The target is a bacterial oxidoreductase, or possibly one domain of it. Its site comprises an open β-sheet edge, the helices on either side and several nearby loops.

Target sequence: MVGYDGSEFFFILKIQHKFVPTLLKQNSPSAIVNLGSKEGITTPPGNVGYSVSKAAIKVLTEQLAHELREISNHQVTAHLLVPGYTWTPMNFPNADFSQPNQKPDAPWSTKELMHFFEKSLLNDDFYIVGLDNEVTAEIDERRMEWSIGDIINNRPALSRWHRKYKDEFNEFLSQ

Starting design, a 69-residue minibinder: DIEEAILKLNFDEDGKPYERNVILISSPEIDREFRSWLYLAFSDKGSDIRVILISLDEENGKIIVRLVS

Computed backbone of the complex, before any changes:
Amino acid sequence: MVGYDGSEFFFILKIQHKFVPTLLKQNSPSAIVNLGSKEGITTPPGNVGYSVSKAAIKVLTEQLAHELREISNHQVTAHLLVPGYTWTPMNFPNADFSQPNQKPDAPWSTKELMHFFEKSLLNDDFYIVGLDNEVTAEIDERRMEWSIGDIINNRPALSRWHRKYKDEFNEFLSQ
Amino acid sequence: DIEEAILKLNFDEDGKPYERNVILISSPEIDREFRSWLYLAFSDKGSDIRVILISLDEENGKIIVRLVS
């Protein structure tokens, strides 16, 4: 089922292929935003299909942004939105969102994410990496540095979750 | 028809292009996080950005283009 279970990626690719020429012809200022995930960047074990789909969307969006820089005279741009931990029904299926006092401190509210997203678009940021109140920006950055370091330092795949690398990873985060 | 829908949404009634159109592409089959965030984030009127959602209607397989902000 991997081919069809990757349908989000292929849907986006197909639609984007149809829409981009139209946006360019219309000469209308547009920002194309695809929804990524930190799971498509650091790819934790346990949800292979989701990680593959979000990694594919990241690469697709990066390629699109590069191509648009060459051909659109800055009229059409592409962006990758990567939410942090966010107060949403998907993350909190048992919560009553009509009750304002139920949100725990750790996730951002959707309004916080929306305002960050709007600010990031005005700043023309490509990577729109939302945060939360639990994981600092510095920790996120160290996690991503460690992840790409698997290739650079020839460590085992997903070494962050490898028993023999546990202490080294935790020490790396504290630096 | 998708091209016609984009044209109708990108230009105002006088034929002038809106200054910035944000185009989000979502598959309702897979990205529940995106839909949850989208509805909650933009349900409150007053957003300064114009958001156009392109999605797939799961019941009939047709592509939907709509203004959500």

Target Ala31 and Val33 lie on the sheet edge, between one helix bearing Phe11, Ile15 and Phe19 and another bearing Met114, Phe117 and Glu118. All structures and outcomes here are computed, and none has been checked by experiment. Each mutant is made from, and compared with, the incumbent, the best design so far. Mutations are always in the binder.

The first mutant is Asn10Phe, at a loop residue that hydrogen-bonds to target Gln26 and Ser28. It is predicted to bind far worse, and its placement on the target is uncertain. A phenyl ring cannot make those hydrogen bonds and may be too bulky for this polar spot.

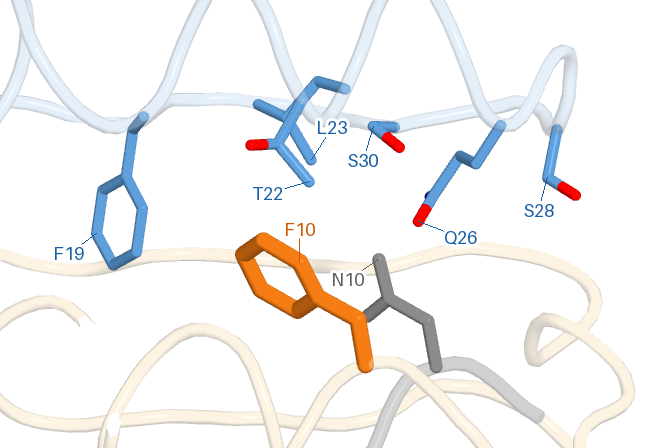
Asn10Phe beside target Gln26 and Ser28, with the old side chain gray, the new one orange and target residues blue. In every panel, a dashed line is a polar contact in that particular model; only those that persist from model to model count as bonds in the text.

Ile2Asp + Tyr18Glu changes a first-helix residue resting on target Phe19 and a loop residue that grazes target Pro29. Predicted binding is worse, with no reliable pose. Carboxylate is a poor partner for an aromatic ring, which may count against Asp2, but the two mutations cannot be separated.

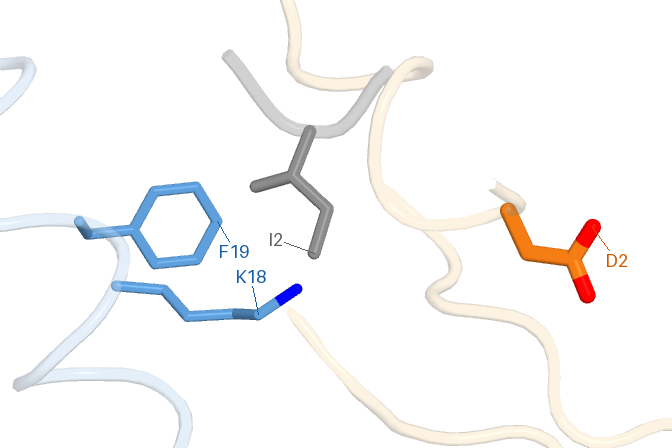
Ile2Asp near target Lys18 and Phe19, with the mutant overlaid on the earlier design's pose.

Pro17Leu alters a loop residue with no consistent target contact. This mutant is predicted to bind worse and is not confidently placed. The contacts offer no explanation, though proline may hold the loop in a useful shape.

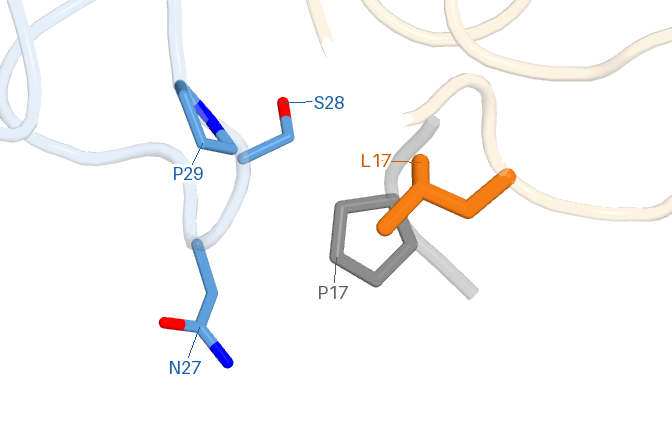
Pro17Leu with target Asn27, Ser28 and Pro29.

In Ile49Gln, the original second-strand residue lies against target Glu118. The prediction is for worse binding, without a well-defined complex. Although its neighbour is charged, isoleucine may be useful for nonpolar packing and for its preference for strands.

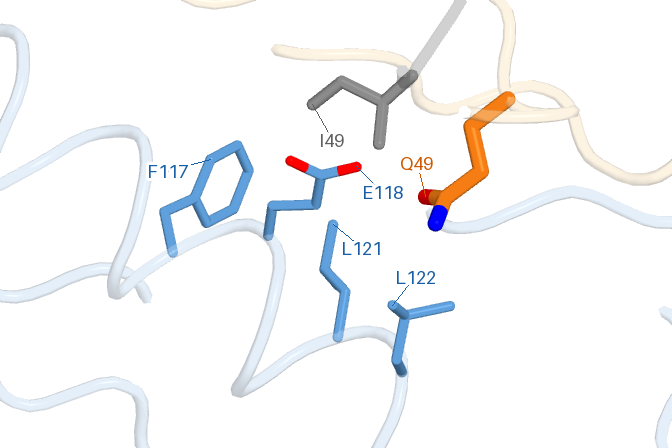
Ile49Gln near target Phe117, Glu118, Leu121 and Leu122.

Asn21Asp falls in the first strand, where the backbone hydrogen-bonds to that of target Pro29 and Ala31. The mutant is predicted to bind worse, and its pose is unresolved. The side chain keeps its size, so the likely cost is a charge partly shielded from water beside the paired strands.

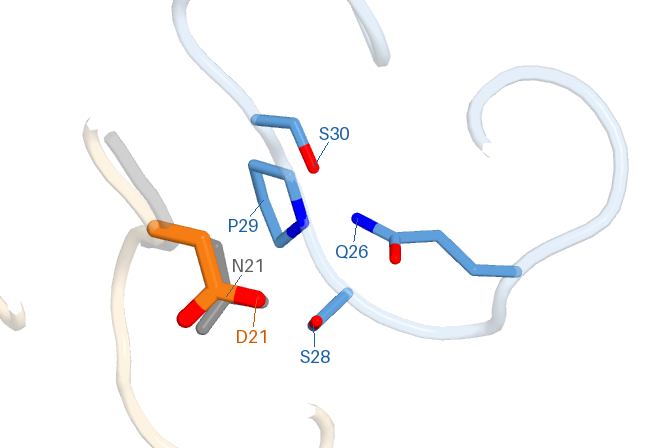
Asn21Asp beside target Gln26, Ser28, Pro29 and Ser30.

Next comes Ile23Val + Ser27Asp + Ala41Val. Ile23 pairs through its backbone with target Ala31 and Val33 and touches target Leu23. Loop residue Ser27 meets target Glu8, while Ala41, in the second helix, brushes target Thr110 and Met114. Far worse binding is predicted, and no dependable pose emerges. Repulsion between Asp27 and target Glu8 is plausible, though this mutant isolates nothing.

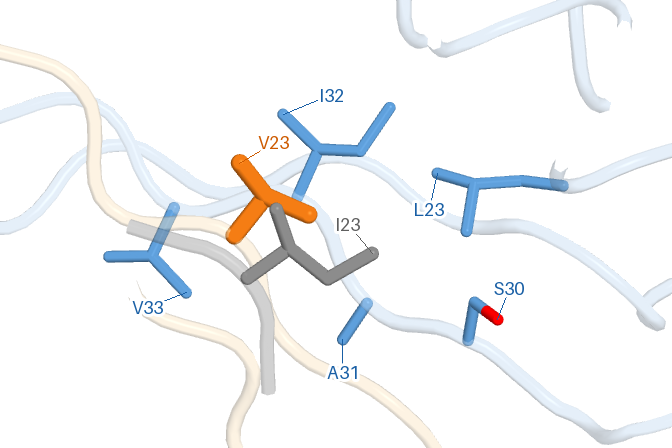
Ile23Val near target Leu23, Ala31 and Val33.

Glu19Phe + Leu24Ala + Leu56Ile alters a loop residue in marginal contact with target Pro29 and two strand residues, Leu24 against target Val33 and Leu56 against target Phe11. The combination is predicted to bind worse, with uncertain placement. Alanine could leave a gap over target Val33, but either other mutation may contribute.

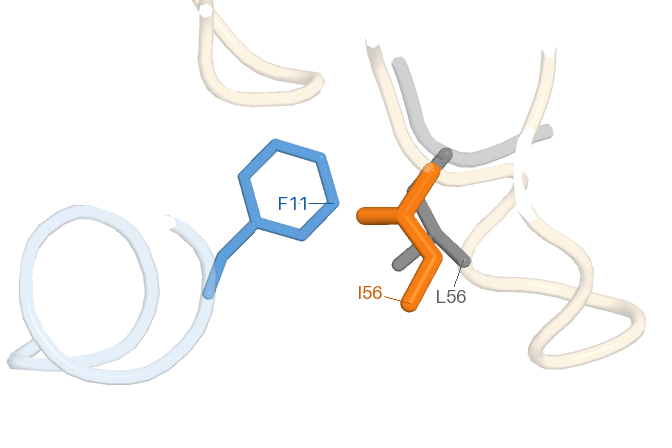
Leu56Ile beside target Phe11.

In Ile6Leu + Leu24Arg + Glu29Ala, first-helix Ile6 contacts target Phe19, Leu24 covers target Val33, and loop residue Glu29 has no regular partner. Predicted binding is far worse, and the complex is poorly defined. A charge at the nonpolar position 24 is a reasonable, unproven suspect.

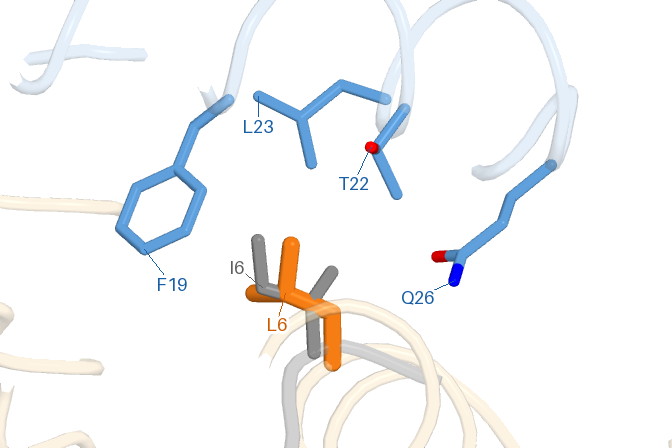
Ile6Leu near target Phe19, Thr22, Leu23 and Gln26.

Leu24Tyr changes the residue over target Val33 on its own. It is predicted to bind worse and lacks a trustworthy pose. The space may suit a medium aliphatic side chain better than a rigid, hydroxyl-bearing ring, consistent with the alanine and arginine mutants.

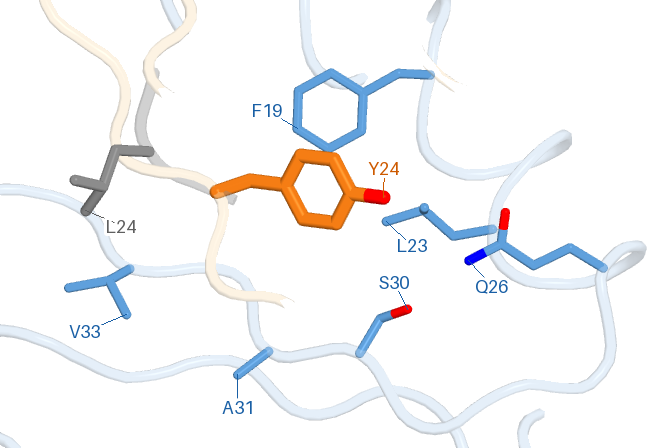
Leu24Tyr with target Phe19, Leu23, Ala31 and Val33.

Ile23Val + Pro28Arg + Asp31Ser combines the strand-pairing residue that touches target Leu23 with two loop residues lacking stable contacts. This mutant is predicted to bind better and becomes the incumbent. The pose shifts: Arg28 lies against target Tyr50 and Met90, and Ser31 against target Pro89. Val23 gives up target Leu23 but keeps its backbone bonds, and binder Ile25 now pairs with target Val33 and Leu35. Some packing is lost, including binder Leu7 on target Gln26. Longer strand pairing and a newly engaged loop probably outweigh this, although no single mutation can be credited.

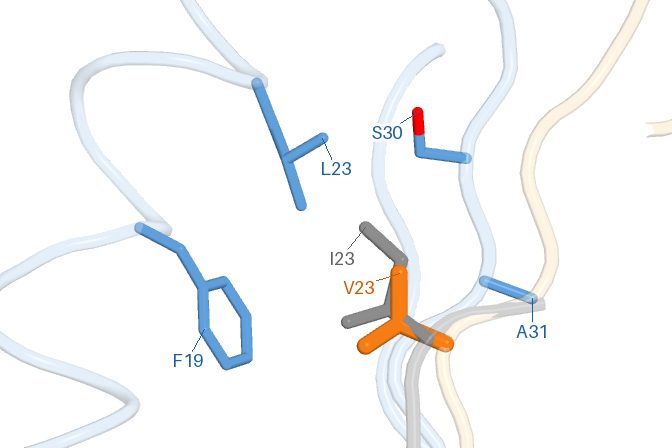
Ile23Val with target Phe19, Leu23, Ser30 and Ala31.

Ser55Val changes a second-strand residue that only skims target Phe11. The mutant is predicted to bind far worse, with no settled pose. So faint a contact does not explain so large an effect.

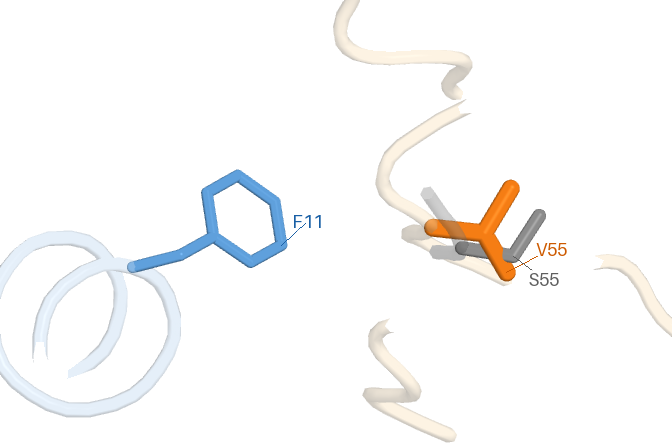
Ser55Val near target Phe11.

Val22Ile + Leu24Val + Phe42His involves first-strand Val22 on target Leu121, Leu24 on target Val33, and second-helix Phe42 on target Phe117, Glu118 and Leu121. Again far worse binding is predicted, and placement is unreliable. Reshaping the strand while making the ring more polar may disrupt this largely hydrophobic patch; individual effects are unknown.

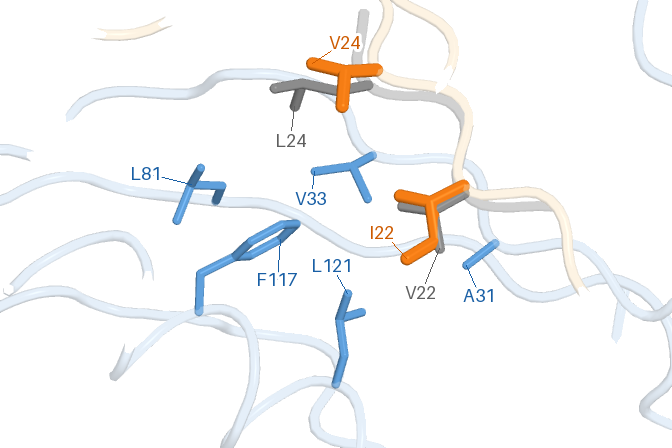
Val22Ile and Leu24Val near target Val33, Leu81, Phe117 and Leu121.

In Arg20Phe + Ala41Gln, Arg20 begins the first strand against target Pro29, and Ala41 rests on target Met114. The pair is predicted to bind far worse and cannot be placed with confidence. Glutamine may be too long and polar for the contact between helices, or the loss of arginine's charge may matter.

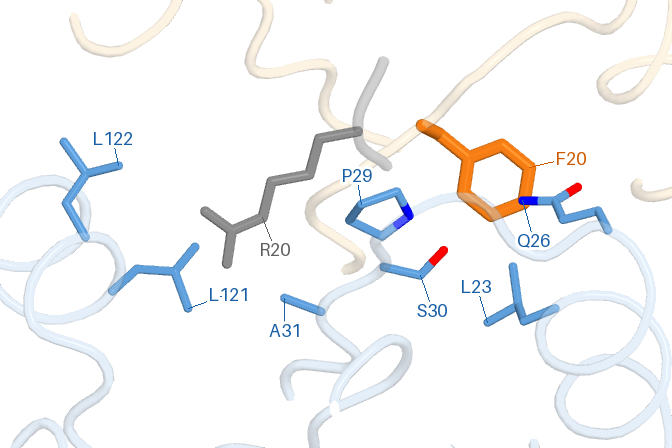
Arg20Phe near target Pro29, Leu121 and Leu122, with the mutant overlaid on the earlier design's pose.

Asn21Ile revisits a strand-pairing residue whose contacts in the incumbent include a hydrogen bond to target Ser30. Better binding is predicted, and the mutation is carried forward. Ile21 loses that bond but retains the backbone pairing with target Pro29 and Ala31 and nestles against target Leu23, Gln26, Ser28 and Ser30. Binder Leu9 also reaches target Thr22. Together with the earlier aspartate, this suggests a sheltered position that prefers a nonpolar, strand-forming side chain.

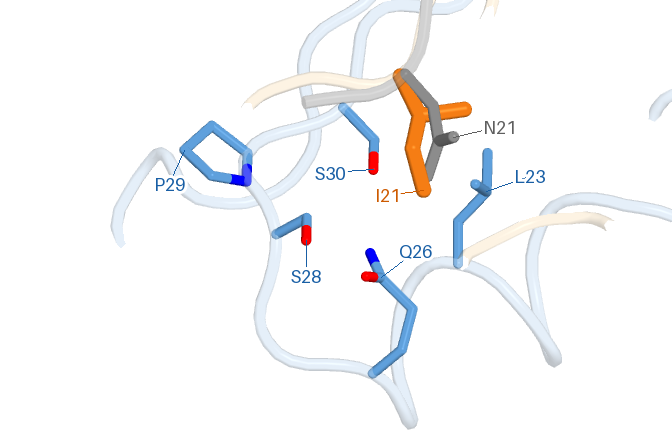
Asn21Ile among target Leu23, Gln26, Ser28, Pro29 and Ser30.

Ala41Val, now alone, changes the helix residue lying on target Met114. It is predicted to bind better and gives a new incumbent. Val41 keeps that contact and extends to target His115 and Glu118, probably filling space between the helices with a compact nonpolar group. Both Ile23Val and Ala41Val have now appeared in improved designs, which casts more suspicion on their earlier companion Ser27Asp, although the backgrounds differ.

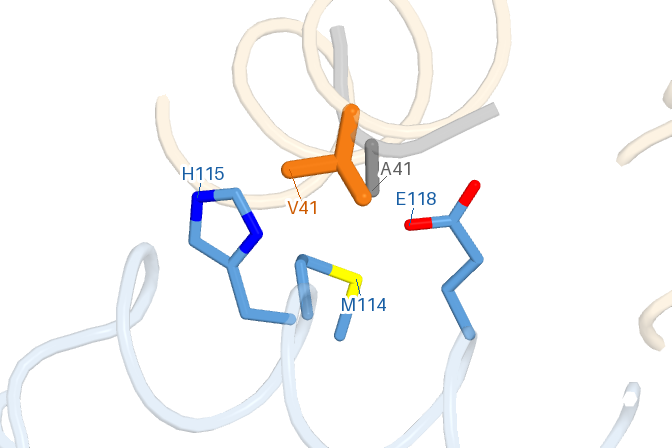
Ala41Val against target Met114, His115 and Glu118.

Asp44Lys + Ile54Val pairs a loop residue that has no lasting contact with a second-strand residue on target Phe11, Ile15 and Phe19. Predicted binding is better, and both mutations are kept. Lys44 forms a salt bridge with target Glu118, while Val54 retains the same hydrophobic partners. The charge reversal is the likelier cause, but it is not tested alone.

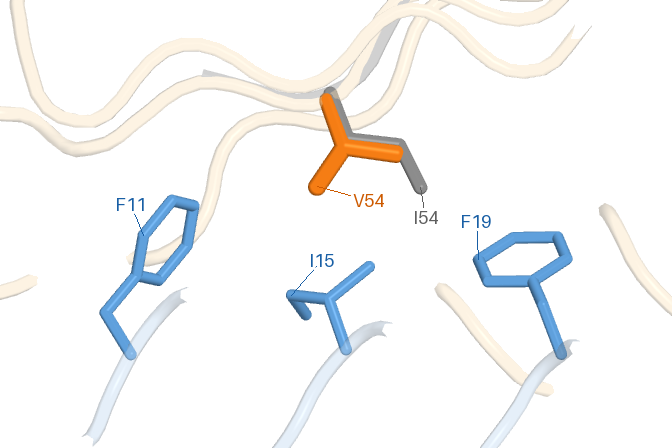
Ile54Val against target Phe11, Ile15 and Phe19.

Leu56Asn changes the second-strand residue covering target Phe11. This mutant is predicted to bind worse, so the incumbent stands. Asn56 still touches the ring. Elsewhere, binder Arg20 gains bonds to target Leu121 and Asp124 and binder Leu7 meets target Thr22, but binder Ile2 and Ile6 lose target Lys18, and Ile6 also loses Thr22. An amide is probably a poorer cover for the ring than leucine, and the first helix may sit less snugly.

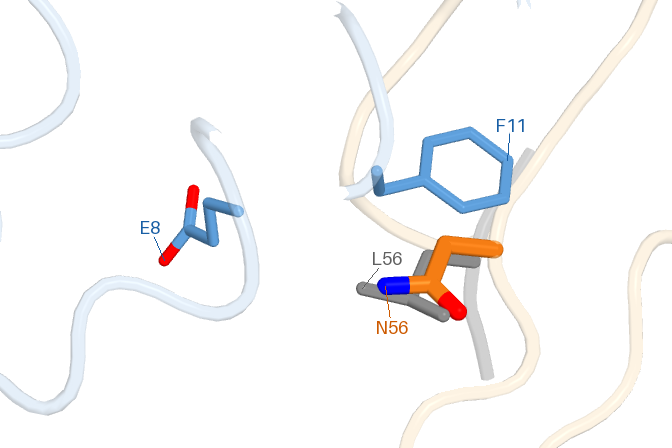
Leu56Asn near target Glu8 and Phe11.

The best design overall carries Asn21Ile + Ile23Val + Pro28Arg + Asp31Ser + Ala41Val + Asp44Lys + Ile54Val. It is predicted to bind far better than the starting design, with a confidently modelled interface.

Final sequence: DIEEAILKLNFDEDGKPYERIVVLISSREISREFRSWLYLVFSKKGSDIRVILVSLDEENGKIIVRLVS

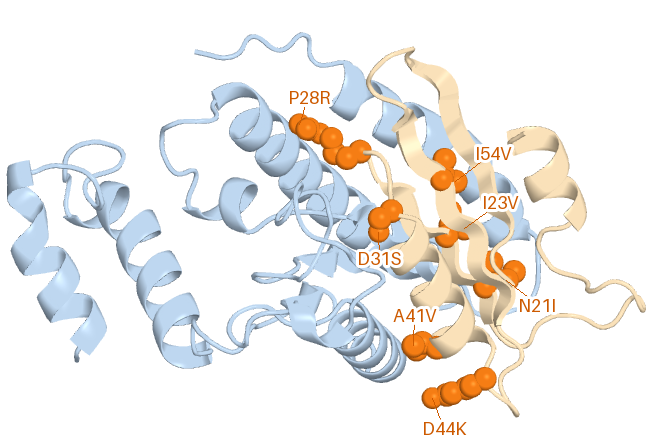
The final complex, with the target pale blue, the binder pale orange and side chains that differ from the start as orange spheres.

The predictions favor a binder that extends the target's sheet, with binder positions 21, 23 and 25 pairing along target Pro29 to Leu35. This strand is best served by aliphatic side chains: isoleucine at 21, valine tolerated at 23, and leucine retained at 24. On one flank, binder Ile6, Ile25, Val54 and Leu56 cover the hydrophobic face formed by target Phe11, Ile15 and Phe19. On the other, a compact Val41 and an aromatic Phe42 meet the helix bearing target Met114 and Phe117.

At the rim, the predictions favor a polar Asn10 near target Gln26, and the final model places binder Arg28 and Lys44 in salt bridges with target Glu8 and Glu118, though neither is tested alone. They disfavor a carboxylate at binder position 21 and possibly 27, amides at 49 and 56, and the aromatic rings tried at 10 and 24. Binder Pro17 and Ser55 also appear worth keeping, despite making little contact with the target.